# Designing a minibinder for a Bacillus KTSC domain-containing protein

The target is a KTSC domain-containing protein from Bacillus.

Target sequence: MAHRCSHPYRIYSRKVEWNVQKVIETEYHLHLYDDRVVAEDREFRLADIYDVSYREQSSFGFLYLHTNHGLYPYKVYISPEDFIRQYRIAAGKAY

Starting binder: NKKEIIELLKELKKEVKKELKKLRKELGKDNEEEFEGEYQPKDYTIEEHLNHIRYMIRRAKNNKNTPEKIILYKTALRVIEFLLEELEEELED

A model of the two together, with the target as the first chain:
């Protein structure tokens, strides 16, 4: 099944190599389908998501999936406005 | 510093547990439910984790839906407990 849209998010990690700490950010995607949102390590049924919100900061922000199982933050560097709009359409919610 | 952050987290933990107890009583539930940690905790800095906790508490306070408030406070509590465990381990070093 083809997804409706995708939005990039990043996960950073810290590594110590030769006594030097490095920060590595890896890009993954949230894939929105008609019935679910799929992240790198988990999947959310749309029925289990009750809201999607965005908290903007200066050079990045956090997209939050509000689910029956908890609140899941995703660090984003591009505004997720289109992703949120598509989520609301797929979930049958007003935008 | 780490000690000040630990004290802040302990105060937040106490407040969140108090709110959860009140909300569970309101719904007629009085038992603890297991709540899997769905974060990648090491994916965020301590400051980012603190900001997520503050955001969750703020959203919970402004929400009128008791089940949603419980979810928000439970999520905040899990992050708080994760941070306390991490920071207290580092002090042993």

All structures and outcomes below are computed, and however reasonable they seem, none has been measured.

## Contacts from helices 2 and 3

Trial 1 makes I71L in the starting binder, the initial reference, and ranks worse. From helix 3, isoleucine rests against target N68 and G70, whereas leucine reaches only N68. The two are equal in size, so branching probably matters here.

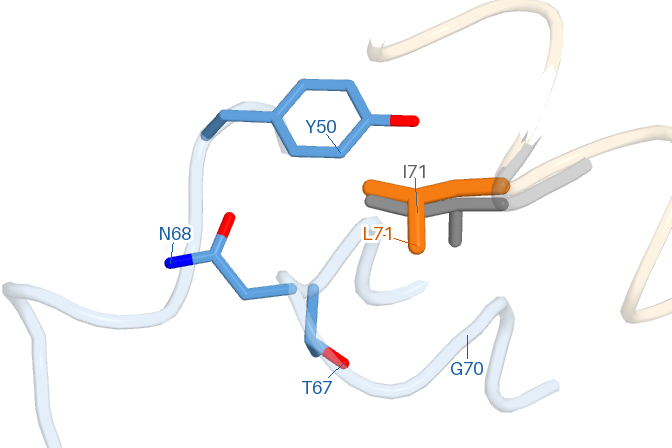
Binder I71L near target N68 and G70, with the old side chain gray, the new one orange and target residues blue. The close-ups each come from a single predicted structure, whose polar contacts are dashed; the text follows the consensus of the predictions, so the two can differ.

Trial 2 combines R59P with T75K and is predicted to be severely damaging. In the reference, R59 forms a salt bridge with target D51, and T75 hydrogen-bonds to the backbone of target L71. The variant cannot be placed reliably. Proline may distort helix 2, and lysine may be too long for the threonine site.

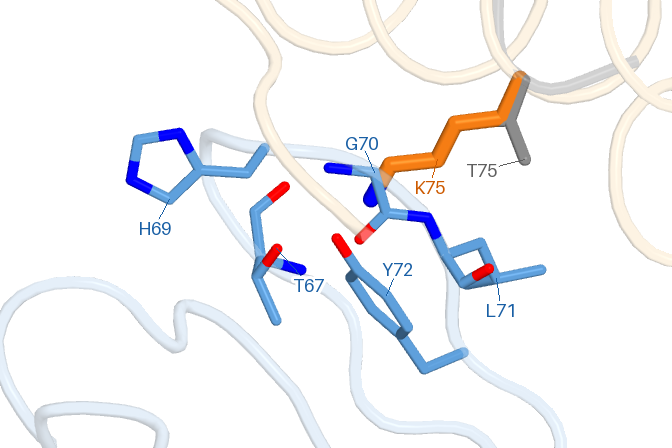
Binder T75K, overlaid on the reference pose, near target G70 and L71.

With D43F, E48F and H52Y, trial 3 ranks far worse, and its position on the target is uncertain. Binder D43 only grazes target Y12, but E48 pairs with target K75, and H52 nestles among target F62, Y64 and P73, hydrogen-bonding to Y64. Either the lost charge pair or crowding by larger rings could be responsible.

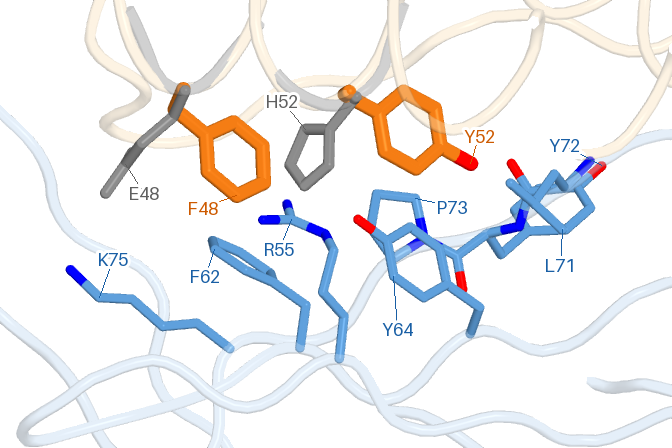
Binder H52Y and E48F, overlaid on the reference pose, near target F62, Y64, P73 and K75.

Trial 4 tests T75E alone, and the modelled interaction gets much weaker. No dependable arrangement of the complex emerges. Glutamate lacks the hydroxyl that bonds to the backbone of target L71, and this result, like that with lysine, suggests that a long, charged side chain fits poorly here.

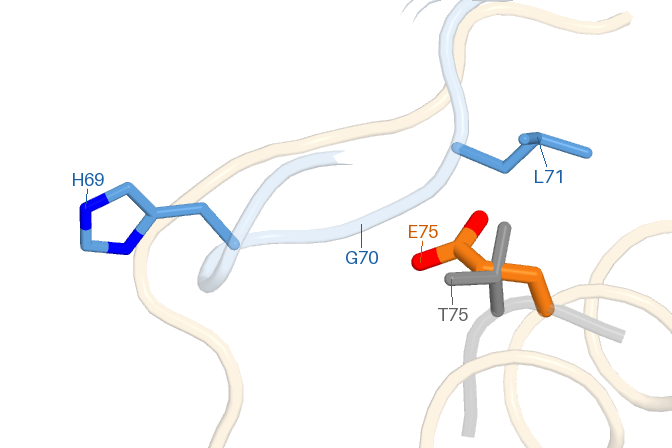
Binder T75E beside target H69, G70 and L71.

Trial 5 introduces G37A and N51E, and the modelled interaction gets stronger. Where asparagine merely brushes target R55 and Q57, glutamate makes a salt bridge to the first and a hydrogen bond to the second. In the binder loop, A37 lightly meets target H69, E38 gains a hydrogen bond to target Y72, and F35 loses touch with target G70. Charge pairing is a plausible explanation, although neither mutation is tested alone. Both enter the reference.

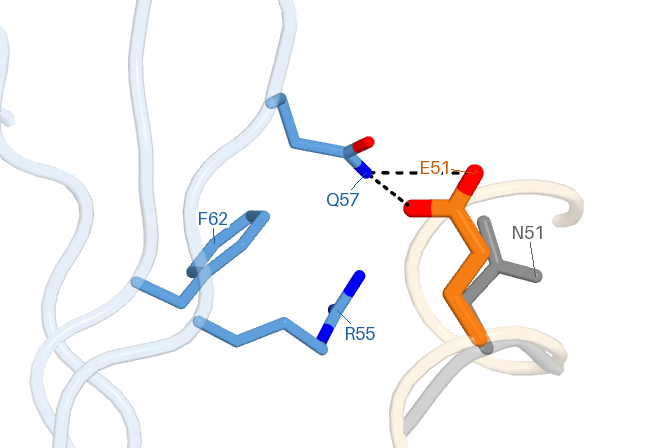
Binder N51E beside target R55 and Q57.

## Around target Y50 and D51

Trial 6, R59N with E68I, is predicted to bind more weakly. Isoleucine still lies against target Y50, but the short, neutral asparagine gives up the salt bridge to target D51. Binder T75 also loses its hydrogen bond to the target backbone.

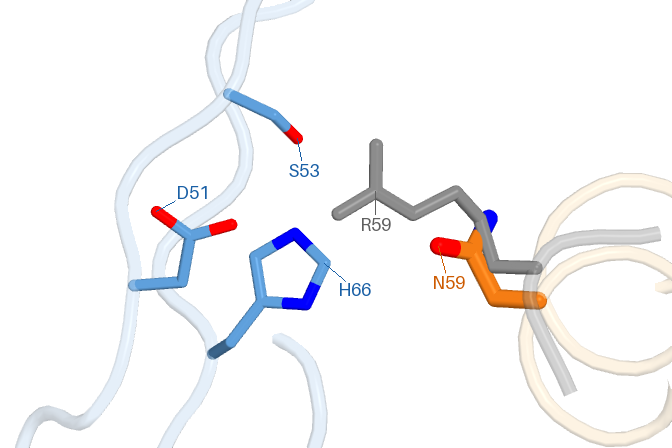
Binder R59N near target D51, S53 and H66.

E68S and I71K together make trial 7, which ranks far worse. The original side chains lean on target Y50, N68 and G70, while the variant has no trustworthy placement. Putting a charge in the snug isoleucine site may be costly, but the serine could also contribute.

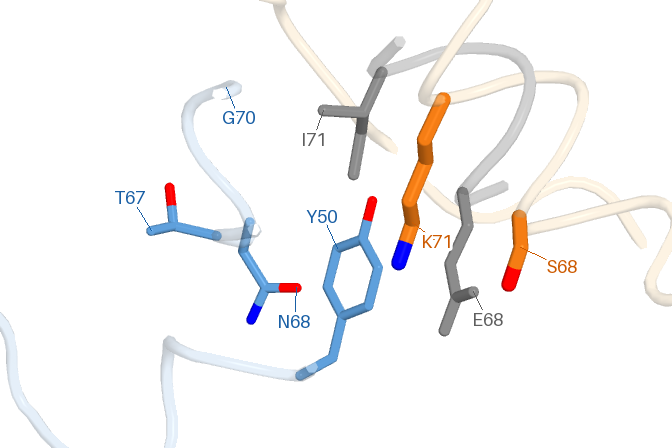
Binder I71K and E68S near target Y50, N68 and G70.

Trial 8 makes the single mutation E68Y and is predicted to be strongly damaging. Tyrosine keeps the contact with target Y50 and adds a hydrogen bond to target H66, while binder R59 gains hydrogen bonds to target S53 and H66. These gains do not explain the result: a richer set of contacts need not rank better.

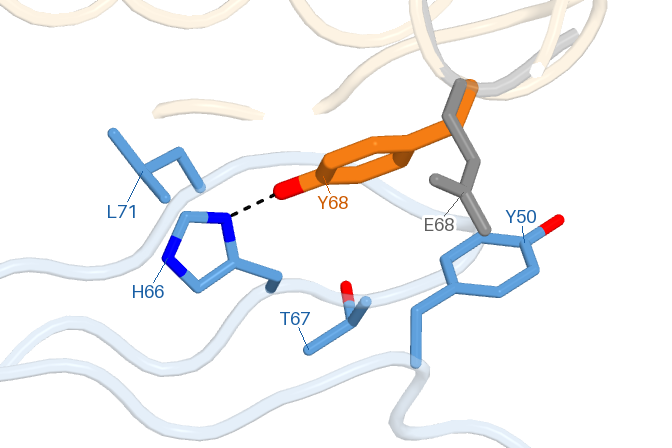
Binder E68Y near target Y50 and H66.

In trial 9, E68F weakens the modelled interaction. Phenylalanine also rests on target Y50, and binder R59 gains a hydrogen bond to target S53. Again, the contacts offer no clear cause.

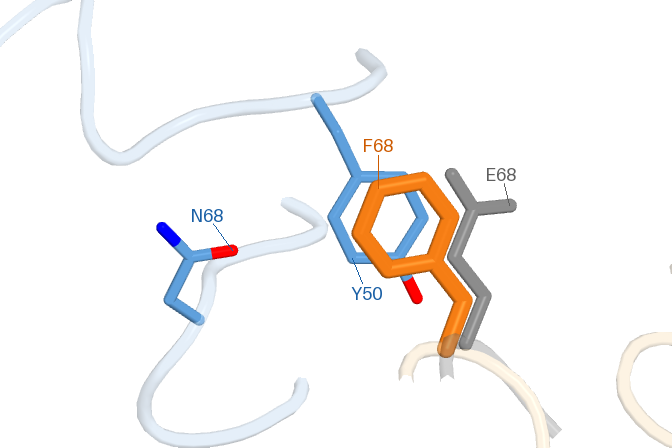
Binder E68F near target Y50 and N68.

Trial 10 pairs E48I with E68M and ranks far worse. The new side chains still meet target F62 and Y50, respectively, but the salt bridge to target K75 disappears, as does the packing of binder Y44 against target P73. Glutamate may suit position 48 because it offers both a carbon stem for the ring and a charge for the lysine.

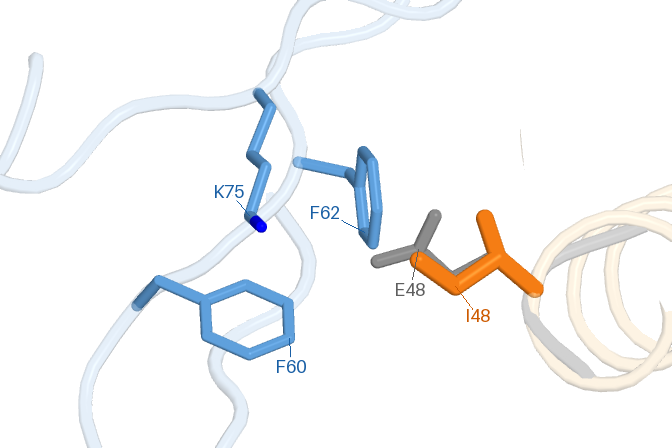
Binder E48I near target F60, F62 and K75.

Trial 11, R59N with E68A, is predicted to bind much more weakly. Asparagine loses target D51 and finds no lasting partner, while alanine still touches target Y50. Only position 68 differs from trial 6, which suggests that alanine serves less well than isoleucine in this background.

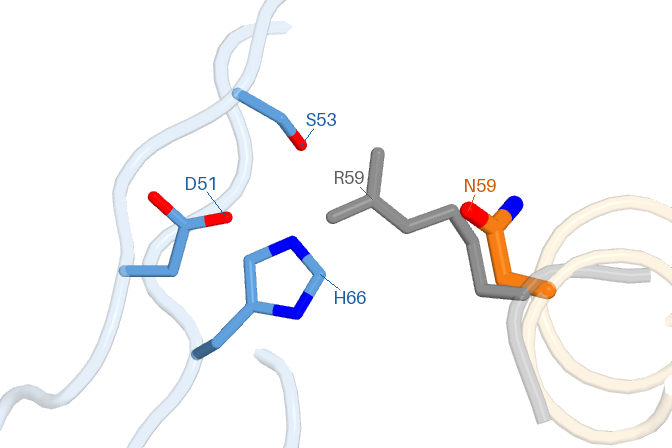
Binder R59N with target D51, S53 and H66.

## The binder loop and helix 3

Trial 12 makes E38D, which is predicted to be tolerated, ranking about the same. Glutamate forms a salt bridge with target R42 and a hydrogen bond with target Y72, whereas the shorter aspartate only skims them. Those loop contacts may therefore contribute little. The reference keeps E38.

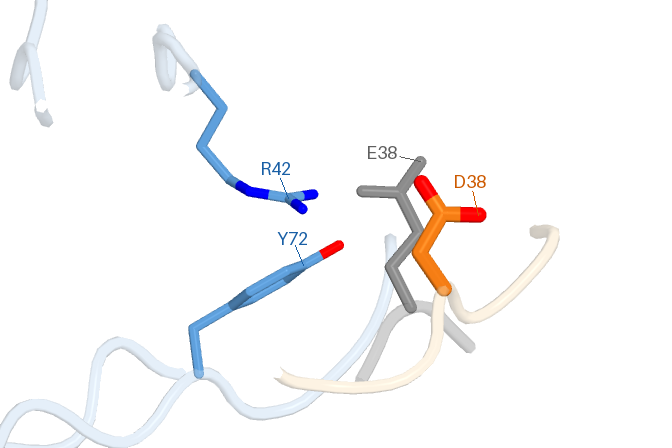
Binder E38D near target R42 and Y72.

Trial 13 makes L72Y, which is predicted to be advantageous. Leucine touches only target L71. Tyrosine retains that contact and extends to target Y50 and H66, lying against both and hydrogen-bonding to them. A ring tipped with a hydroxyl appears well matched to these polar aromatic neighbours. Elsewhere, binder Q40 meets target R42, and binder E51 loses its bond to target Q57. The reference now carries L72Y.

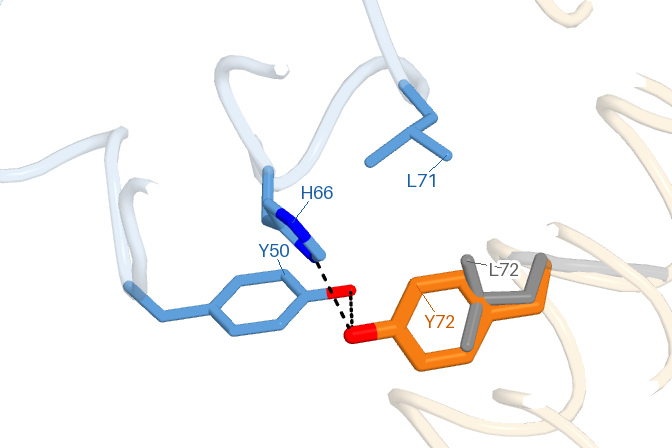
Binder L72Y among target Y50, H66 and L71.

With E36S and E68R, trial 14 leaves the modelled interaction essentially unchanged. Binder position 36 stays at the fringe, and arginine lies against target Y50 as glutamate does. The tolerated reversal suggests that charge at 68 is not decisive. Neither mutation is kept.

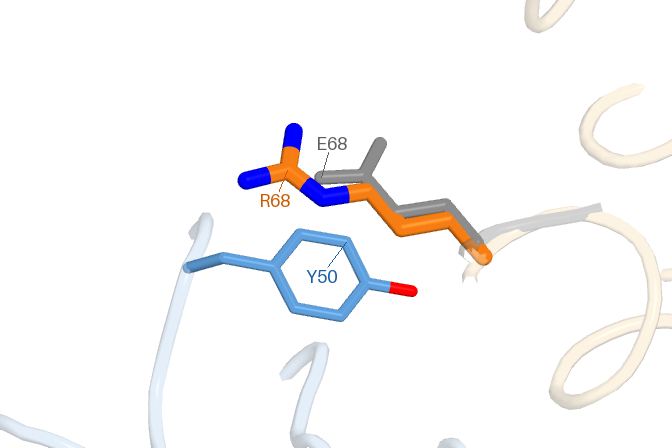
Binder E68R beside target Y50.

Trial 15 combines D43N and I71Q and ranks far worse. The new amides hydrogen-bond to the target backbone at Y12 and N68, respectively, but lose contact with target S13 and G70. Also gone are the backbone bond between binder E38 and target H69 and the bond from binder Y72 to target Y50. The new polar contacts seem to come at the expense of the surrounding fit.

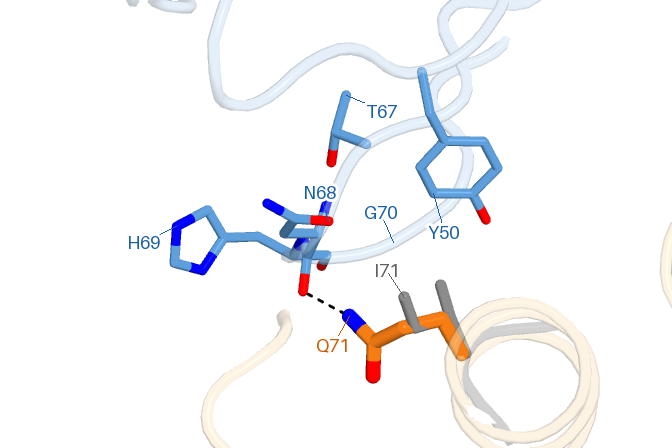
Binder I71Q near target N68, H69 and G70.

Trial 16 brings together F35L, E68H and I71L and is predicted to bind more tightly. Binder residue 35 shifts from target H69 to N68. Histidine keeps target Y50 as a neighbour and hydrogen-bonds to target N68, while binder L71 spans target N68, H69 and G70. In the loop, E38 trades its side-chain bond with target Y72 for one with H69, and Y39 gains a backbone hydrogen bond to target Y72. Because I71L alone ranks worse in trial 1, its effect may depend on its neighbours, and no single mutation can take the credit. All three are kept.

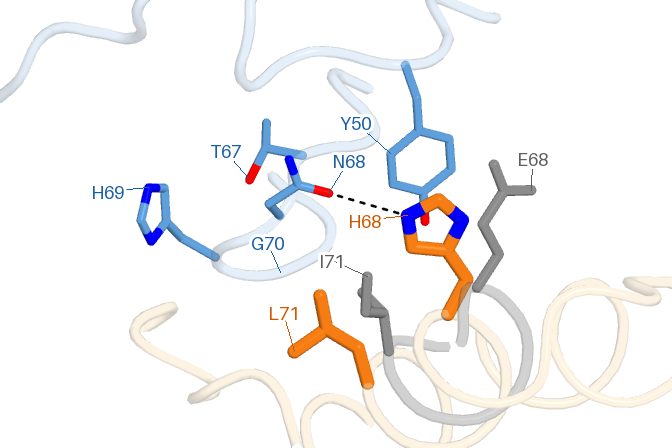
Binder I71L and E68H near target Y50, N68, H69 and G70.

## The interface as a whole

The design from trial 16 is the best overall and ranks far better than the start. It carries F35L, G37A, N51E, E68H, I71L and L72Y.

Final binder: NKKEIIELLKELKKEVKKELKKLRKELGKDNEEELEAEYQPKDYTIEEHLEHIRYMIRRAKNNKNTPHKILYYKTALRVIEFLLEELEEELED

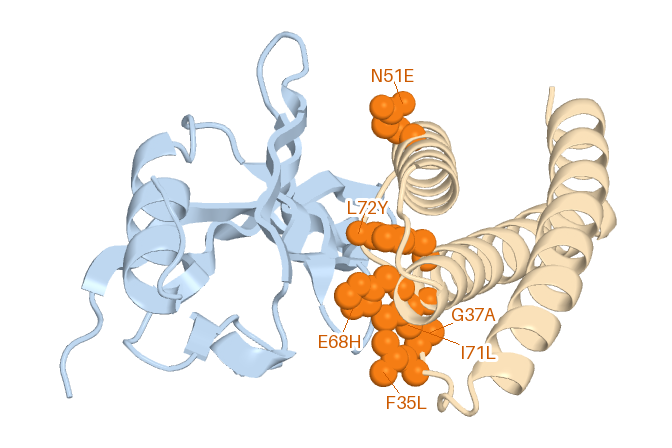
The final complex, with the target pale blue, the binder pale orange and side chains that differ from the start as orange spheres.

On helix 2, the predictions favor complementary charges: glutamates at 48 and 51 facing target K75 and R55, and arginine at 59 facing target D51. These surround binder Y44, H52, Y55 and M56, which cover target F62, Y64, L71 and P73, although none of the four is varied alone.

On helix 3, they favor tyrosine at 72, the only gain traced to a single mutation, and the small, polar threonine at 75. Position 71 appears to need an aliphatic side chain that reaches target G70, with leucine doing so alongside binder L35 and H68.

The predictions disfavor long, charged residues at 75 and tyrosine or phenylalanine at 68. They also disfavor combinations that put lysine or glutamine at 71 or remove the charges at 48 or 59.